# Mutating a minibinder against a bacterial DUF1801 domain-containing protein

Target sequence: MKINDSKENNLVSKKIQEYPEPVQNIANEIRSLIHEVARTEKLGPVQESLKWGEPSLSTGKGTPIRFDWKSKNPENFYLFFNCQTILVETFTAIYGDFLKTEGRRAVILNLREKFPKKIIRDCISMALRYHQIKHLRLLGA

Starting binder: GLAKLEAEFQKYFALLTPAQQAEFLAGQAEELAAVLAKRDENFEKNYEEFMKPALDDLFDYIDYVKRNQ

Co-folded model of the target and the binder:
């Protein structure tokens, strides 16, 4: 069991508080959505940790989702996925122009644009259950 | 099994510099200590269950290093 992943004042919460307030809003929305998907799809508890300065959230059924924001790219919020999976290329195949991605590793959310909640929920679901679906074409979509 | 998992881990871990290896292992230290503290009849199973996410974390760490270079 990872220390602090269920504590009220955990390291992920502290890291999010270091972001500017508009970024905190999207980070908290993403964090909440990951927990909601895990609960509604019955994927077990969400493990939260701070990995090399980046919040990392996972279930035992998939690979971690990590996120971060850097002041040098102030308009972009990054969701990171394990680059050894086919997650990001699958997201591109399904959602195309509705989702901005970077290589095999990231989904990029522009802070000035509307948050595409349904699309992001689908991406979260695939990552959190990746080990169950990695053998399926387009991860079962 | 465990032998293949350890071989794959070592293959990619060896690509890191000593400083990067230390940084990665620091992030694994508590979970590893917990597995090593329980050296009972379930040790090999418990160690394998540690190694699976550790390999995932290793790939994530390699990506982290690349994007912060």
């Amino acid at each position: 069991m990872k220390i602090n992943d269920s504590k009220e004042n955990n390291l992920v919460s502290k890291k999010i508080q270091e972001y500017p307030e508009p970024v905190q809003n999207i980070a908290n929305e993403i964090r909440s959505l990951i927990h909601e998907v895990a609960r509604t799809e019955k994927l077990g508890p969400v493990q939260e940790s701070l990995k090399w300065g980046e919040p990392s959230l996972s279930t035992g059924k998939g690979t971690p989702i990590r996120f971060d924001w850097k002041s040098k790219n102030p308009e972009n919020f990054y969701l990171f996925f394990n680059c050894q999976t086919i997650l990001v290329e699958t997201f591109t195949a399904i959602y195309g122009d509705f989702l901005k991605t970077e290589g095999r590793r990231a989904v990029i959310l522009n802070l000035r644009e509307k948050f595409p909640k349904k699309i992001i929920r689908d991406c979260i679901s695939m990552a959190l259950r990746y080990h169950q679906i990695k053998h399926l074409r387009l991860l079962g979509a | 099994g465990l032998a293949k998992l350890e071989a794959e881990f070592q293959k990619y871990f060896a690509l890191l510099t000593p400083a990067q290896q230390a940084e990665f292992l620091a992030g694994q230290a508590e979970e590893l200590a917990a597995v090593l503290a329980k050296r009972d009849e379930n040790f090999e199973k418990n160690y394998e269950e540690f190694m699976k996410p550790a390999l995932d974390d290793l790939f994530d760490y390699i990506d982290y290093v690349k994007r912060n270079q």

All structures and mutation effects here come from computation, not from experiment.

## Step 1: D57L

Problem: Does D57L improve binding, or is it a liability?

Solution: It's a predicted liability. On binder helix 3, D57 forms a salt bridge with target K51. Leucine cannot pair with that charge, which may be why the variant has no reliable pose. The starting design remains the parent sequence, the best so far.

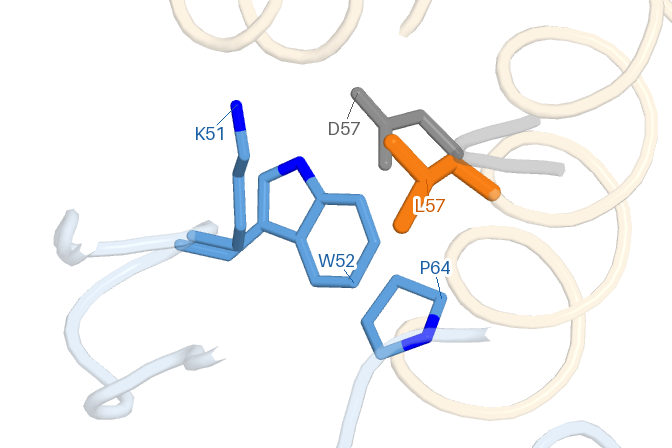
D57L beside target K51, W52 and P64, with the old side chain gray, the new one orange and target residues blue. Here and below, any dashes link polar atoms that lie close in one sampled model; the text follows the consensus of the predictions, so the two can differ.

## Step 2: K4E+D40G+R67H

Problem: Does K4E+D40G+R67H make this a weaker binder?

Solution: It is predicted to be stronger, and becomes the parent sequence. Binder R67 pairs with target E54 but sits near the target's positive R66 and R105. Histidine instead hydrogen-bonds to R105, plausibly easing repulsion. The pose shifts, bringing binder E23 against target W52. Binder positions 4 and 40 make no lasting contact, but no mutation can be credited alone.

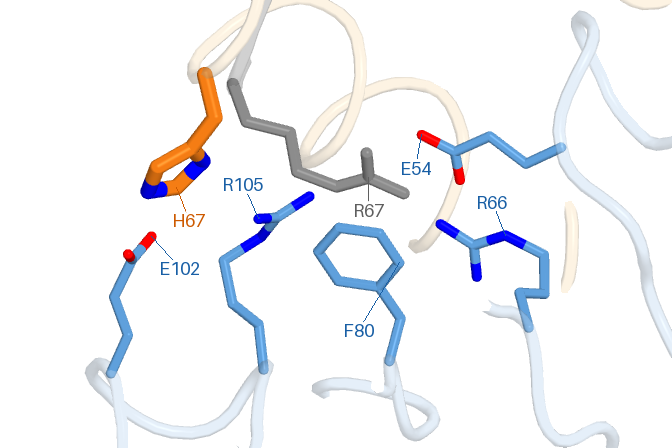
R67H with target E54, R66, F80, E102 and R105.

## Step 3: A34E

Problem: Does A34E lose or gain affinity relative to the parent sequence?

Solution: Neither, by prediction. This helix 2 position has no steady target partner as alanine or glutamate, and A34 stays.

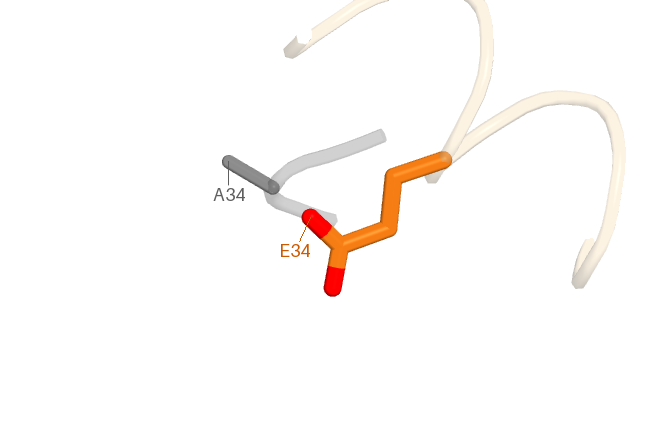
A34E, with the old binder overlaid on the new pose and no target residue close enough to draw.

## Step 4: E31Q+A37V+Y61V

Problem: Should we expect E31Q+A37V+Y61V to leave binding intact, or change it?

Solution: Expect a large change for the worse, with no dependable pose. Binder E31 loses the charge that pairs with target K51, and binder Y61 loses the ring that rests on target W52. Either could be responsible, as could A37V, although A37 has no steady contact.

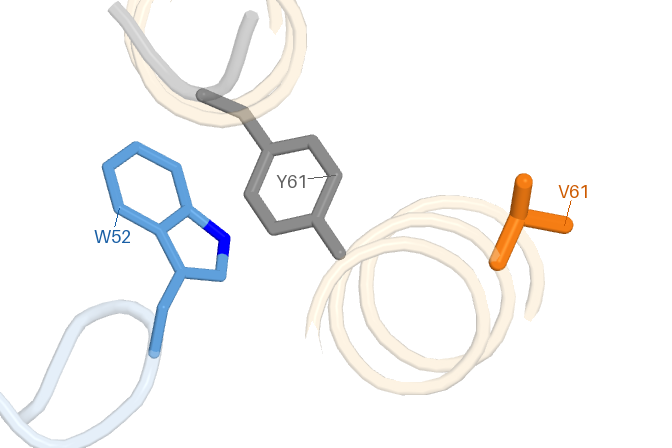
Y61V beside target W52, with the variant overlaid on the earlier pose.

## Step 5: Y12K+D63E

Problem: Does Y12K+D63E lose affinity for the target?

Solution: No, it gains predicted affinity, and both mutations are kept. The longer binder E63 still touches target C83 but lets go of R105. Meanwhile, binder D60 gains a salt bridge to target R105, and binder D57 gains one to target R66. This rearrangement may explain the gain, though Y12K, without contacts of its own, could contribute.

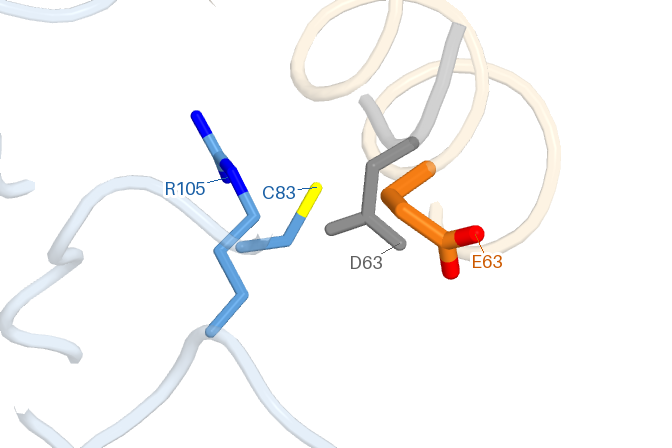
D63E with target C83 and R105.

## Step 6: H67A

Problem: Does H67A damage the interface?

Solution: Yes, modelled binding suffers, so H67 stays. The histidine lies against target Y78, whereas alanine only grazes target K72. Binder D57 also loses its packing against target W52. A new hydrogen bond from binder Q28 to target K51 apparently fails to compensate.

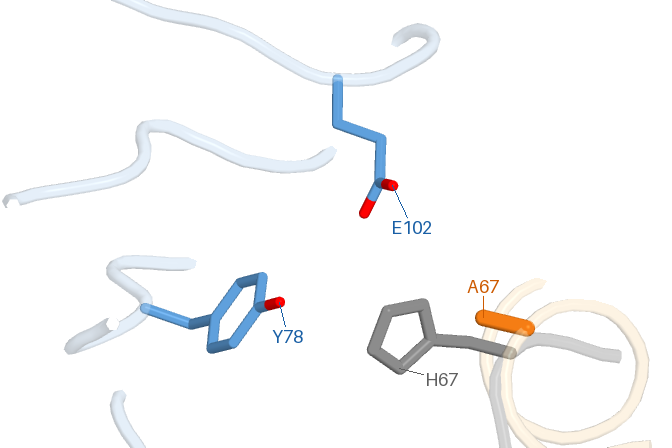
H67A with target Y78 and E102.

## Step 7: A29E

Problem: Is A29E an improvement or a liability?

Solution: It's a predicted liability, and is dropped. Neither side chain at this helix 2 position steadily touches the target, so contacts don't explain the loss.

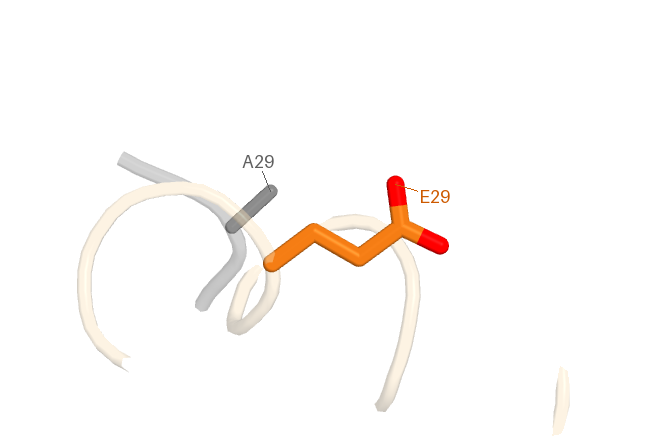
A29E, with no target residue near enough to draw.

## Step 8: F13L

Problem: Does F13L weaken binding?

Solution: No, computed binding is about equivalent. Neither residue engages the target from helix 1. Binder N68 gains a hydrogen bond to target K70 without evident benefit, and F13 stays.

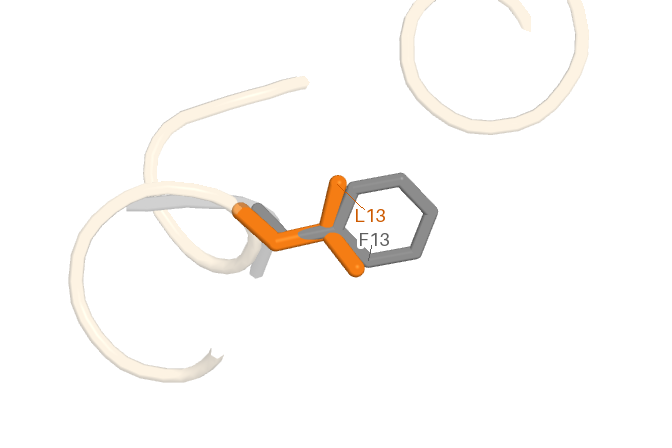
F13L, with no target residue within drawing range.

## Step 9: P53K

Problem: Does P53K gain or lose affinity?

Solution: It gains predicted affinity and joins the parent sequence. Neither residue holds a target contact, but binder E63 now packs against target R105. Proline lacks the backbone NH used in helical hydrogen bonds, so replacing it may help helix 3 settle.

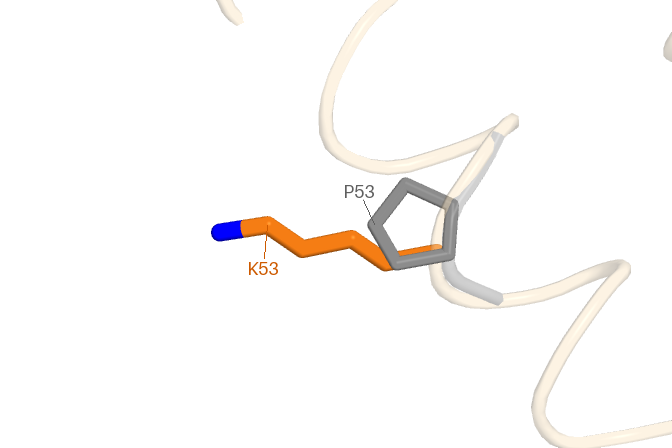
P53K, with no target residue close enough to show.

## Step 10: E23R+D56N+D57S

Problem: Should we expect E23R+D56N+D57S to preserve binding or alter it?

Solution: Expect much worse binding. Binder R23 still meets target W52, and binder N56 keeps the backbone hydrogen bond to target N82. Serine, however, gives up D57's salt bridges to target K51 and R66, and binder E31 and D60 lose their respective bridges to those residues. Binder F24 also leaves W52. Lost charge pairing is a likely cause.

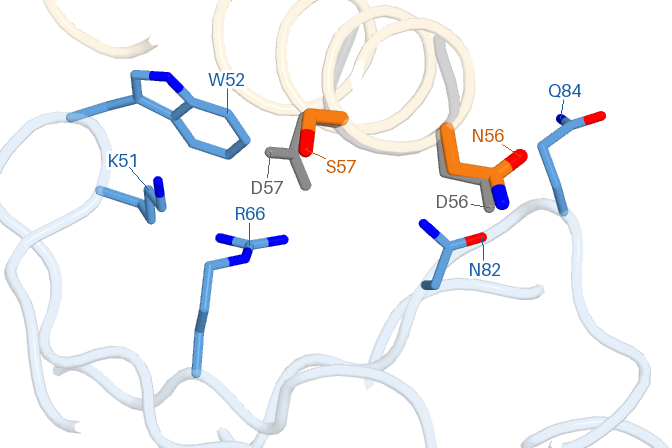
D57S and D56N with target K51, W52, R66, N82 and Q84.

## Step 11: E23D+D56Q+D57L

Problem: Does E23D+D56Q+D57L cost affinity?

Solution: Yes, predicted affinity falls sharply, and no convincing pose emerges. D57L, already harmful alone in step 1, removes the charge that pairs with target K51 and R66. Shortening binder E23 beside target W52 and lengthening binder D56 beside target N82 may add to the damage.

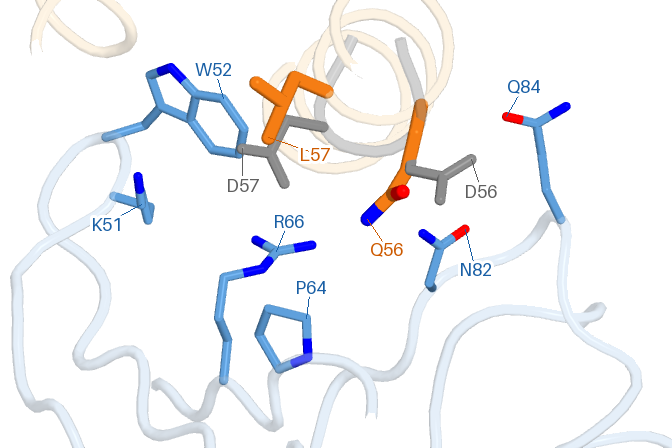
D57L and D56Q with target K51, W52, P64, R66, N82 and Q84.

## Step 12: F59L+Y61D

Problem: Does F59L+Y61D harm the interface?

Solution: Yes, modelled binding suffers badly. Binder L59 still meets target Q84, and binder D61 even adds a hydrogen bond to target W52 and a salt bridge to target R66. But on helix 2, binder F24 loses W52, while G27 and E31 lose target K51. The new polar contacts seem a poor trade for the aromatic rings.

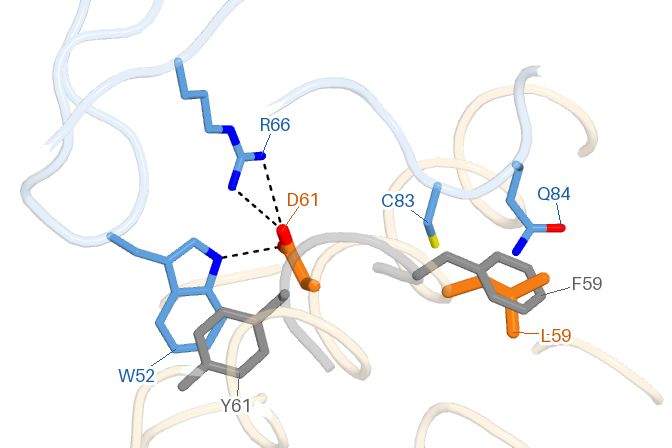
Y61D and F59L with target W52, R66, C83 and Q84.

## Step 13: K11E+Y61D

Problem: Does K11E+Y61D help binding or hinder it?

Solution: It greatly hinders predicted binding, leaving no trustworthy pose. Binder K11 has no regular target contact, so suspicion falls on replacing Y61's broad ring with a small acid beside target W52. That fits steps 4 and 12, though none of these variants changes Y61 alone.

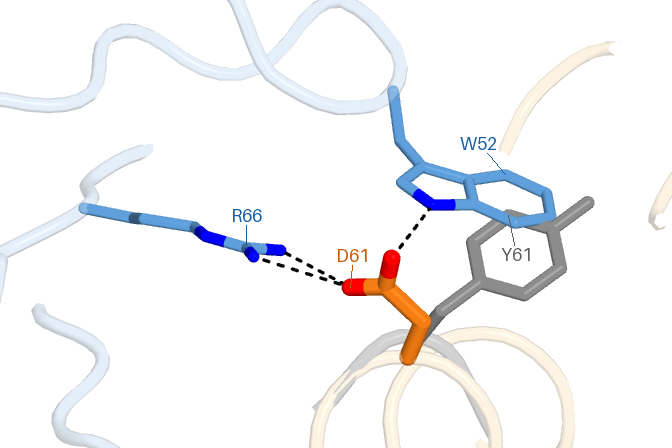
Y61D with target W52 and R66.

## Step 14: F59L

Problem: Does F59L by itself make a weaker binder?

Solution: Yes, a far weaker one by prediction. Leucine still touches target Q84, but binder D57 loses its bridge to target K51, binder D60 its hydrogen bond to target N82, and binder E63 its packing against target R105. Phenylalanine's flat ring may seat helix 3 in a way leucine cannot.

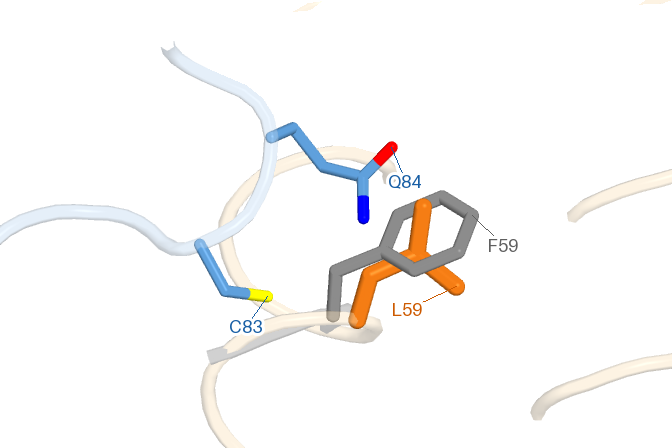
F59L with target C83 and Q84.

## Step 15: E63N

Problem: Does E63N lose or gain affinity against the parent sequence?

Solution: It loses predicted affinity, so the parent sequence is still that of step 9. Binder E63 bridges to target R104 and packs against C83 and R105, which the shorter, neutral asparagine merely brushes. Binder D57 and D60 also lose bridges to target R66 and R105, respectively. Both reach and charge probably matter.

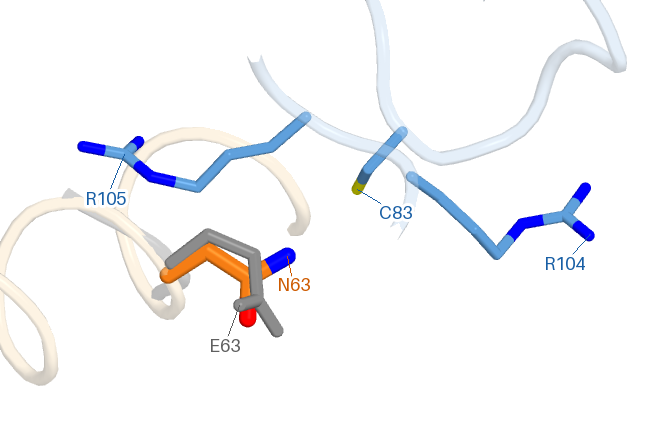
E63N with target C83, R104 and R105.

## Step 16: H67A

Problem: With P53K in place, should we expect H67A to leave binding intact, or change it?

Solution: Expect a change for the better, and the mutation is kept. As in step 6, packing against target Y78 gives way to a glancing contact with target K72, so these contacts don't explain the reversal. The parent sequences differ only by P53K, suggesting that the effect depends on context.

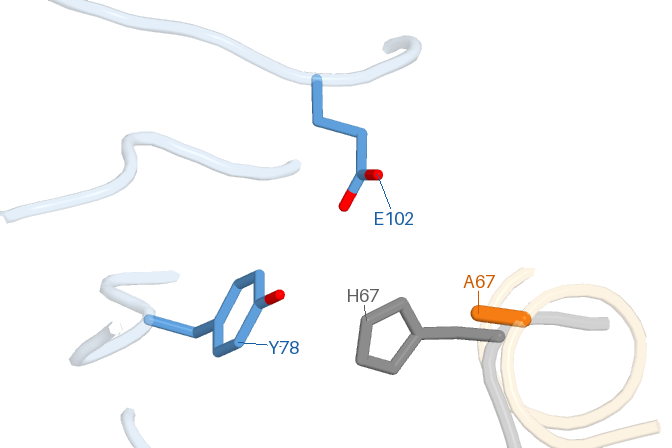
H67A beside target Y78 and E102.

## The final design

The best design carries K4E+Y12K+D40G+P53K+D63E+R67A relative to the start. It is predicted to bind far better, with a confidently modelled interface.

Final binder: GLAELEAEFQKKFALLTPAQQAEFLAGQAEELAAVLAKRGENFEKNYEEFMKKALDDLFDYIEYVKANQ

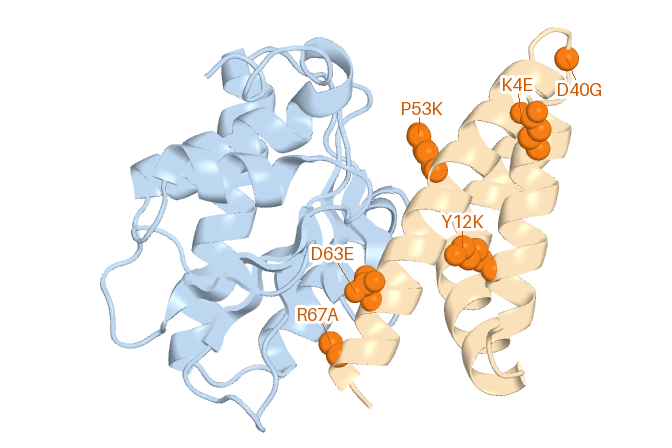
The final complex, with the target pale blue, the binder pale orange and side chains that differ from the start as orange spheres.

## What this target wants

The predictions favor an acidic face on binder helix 3. There, D57 pairs with target K51 and R66, D60 with target R66 and R105, and E63 with target R104. Hydrogen bonds tie binder D56 and D60 to target N82, and the backbone of binder G27 to target K51.

They also favor aromatic packing. Binder F24, Y61 and Y64, joined by E23, gather around target W52, while binder F59 rests on target Q84, where even leucine is a poor substitute.

The changes to avoid, by these predictions, are neutralizing binder D57 or E63, removing the ring of F59 and probably Y61, and placing glutamate at binder position 29. Lysine is preferred to proline at binder position 53. At position 67, arginine may be poorly suited beside the target's own arginines, while the choice between histidine and alanine appears to depend on the rest of the helix.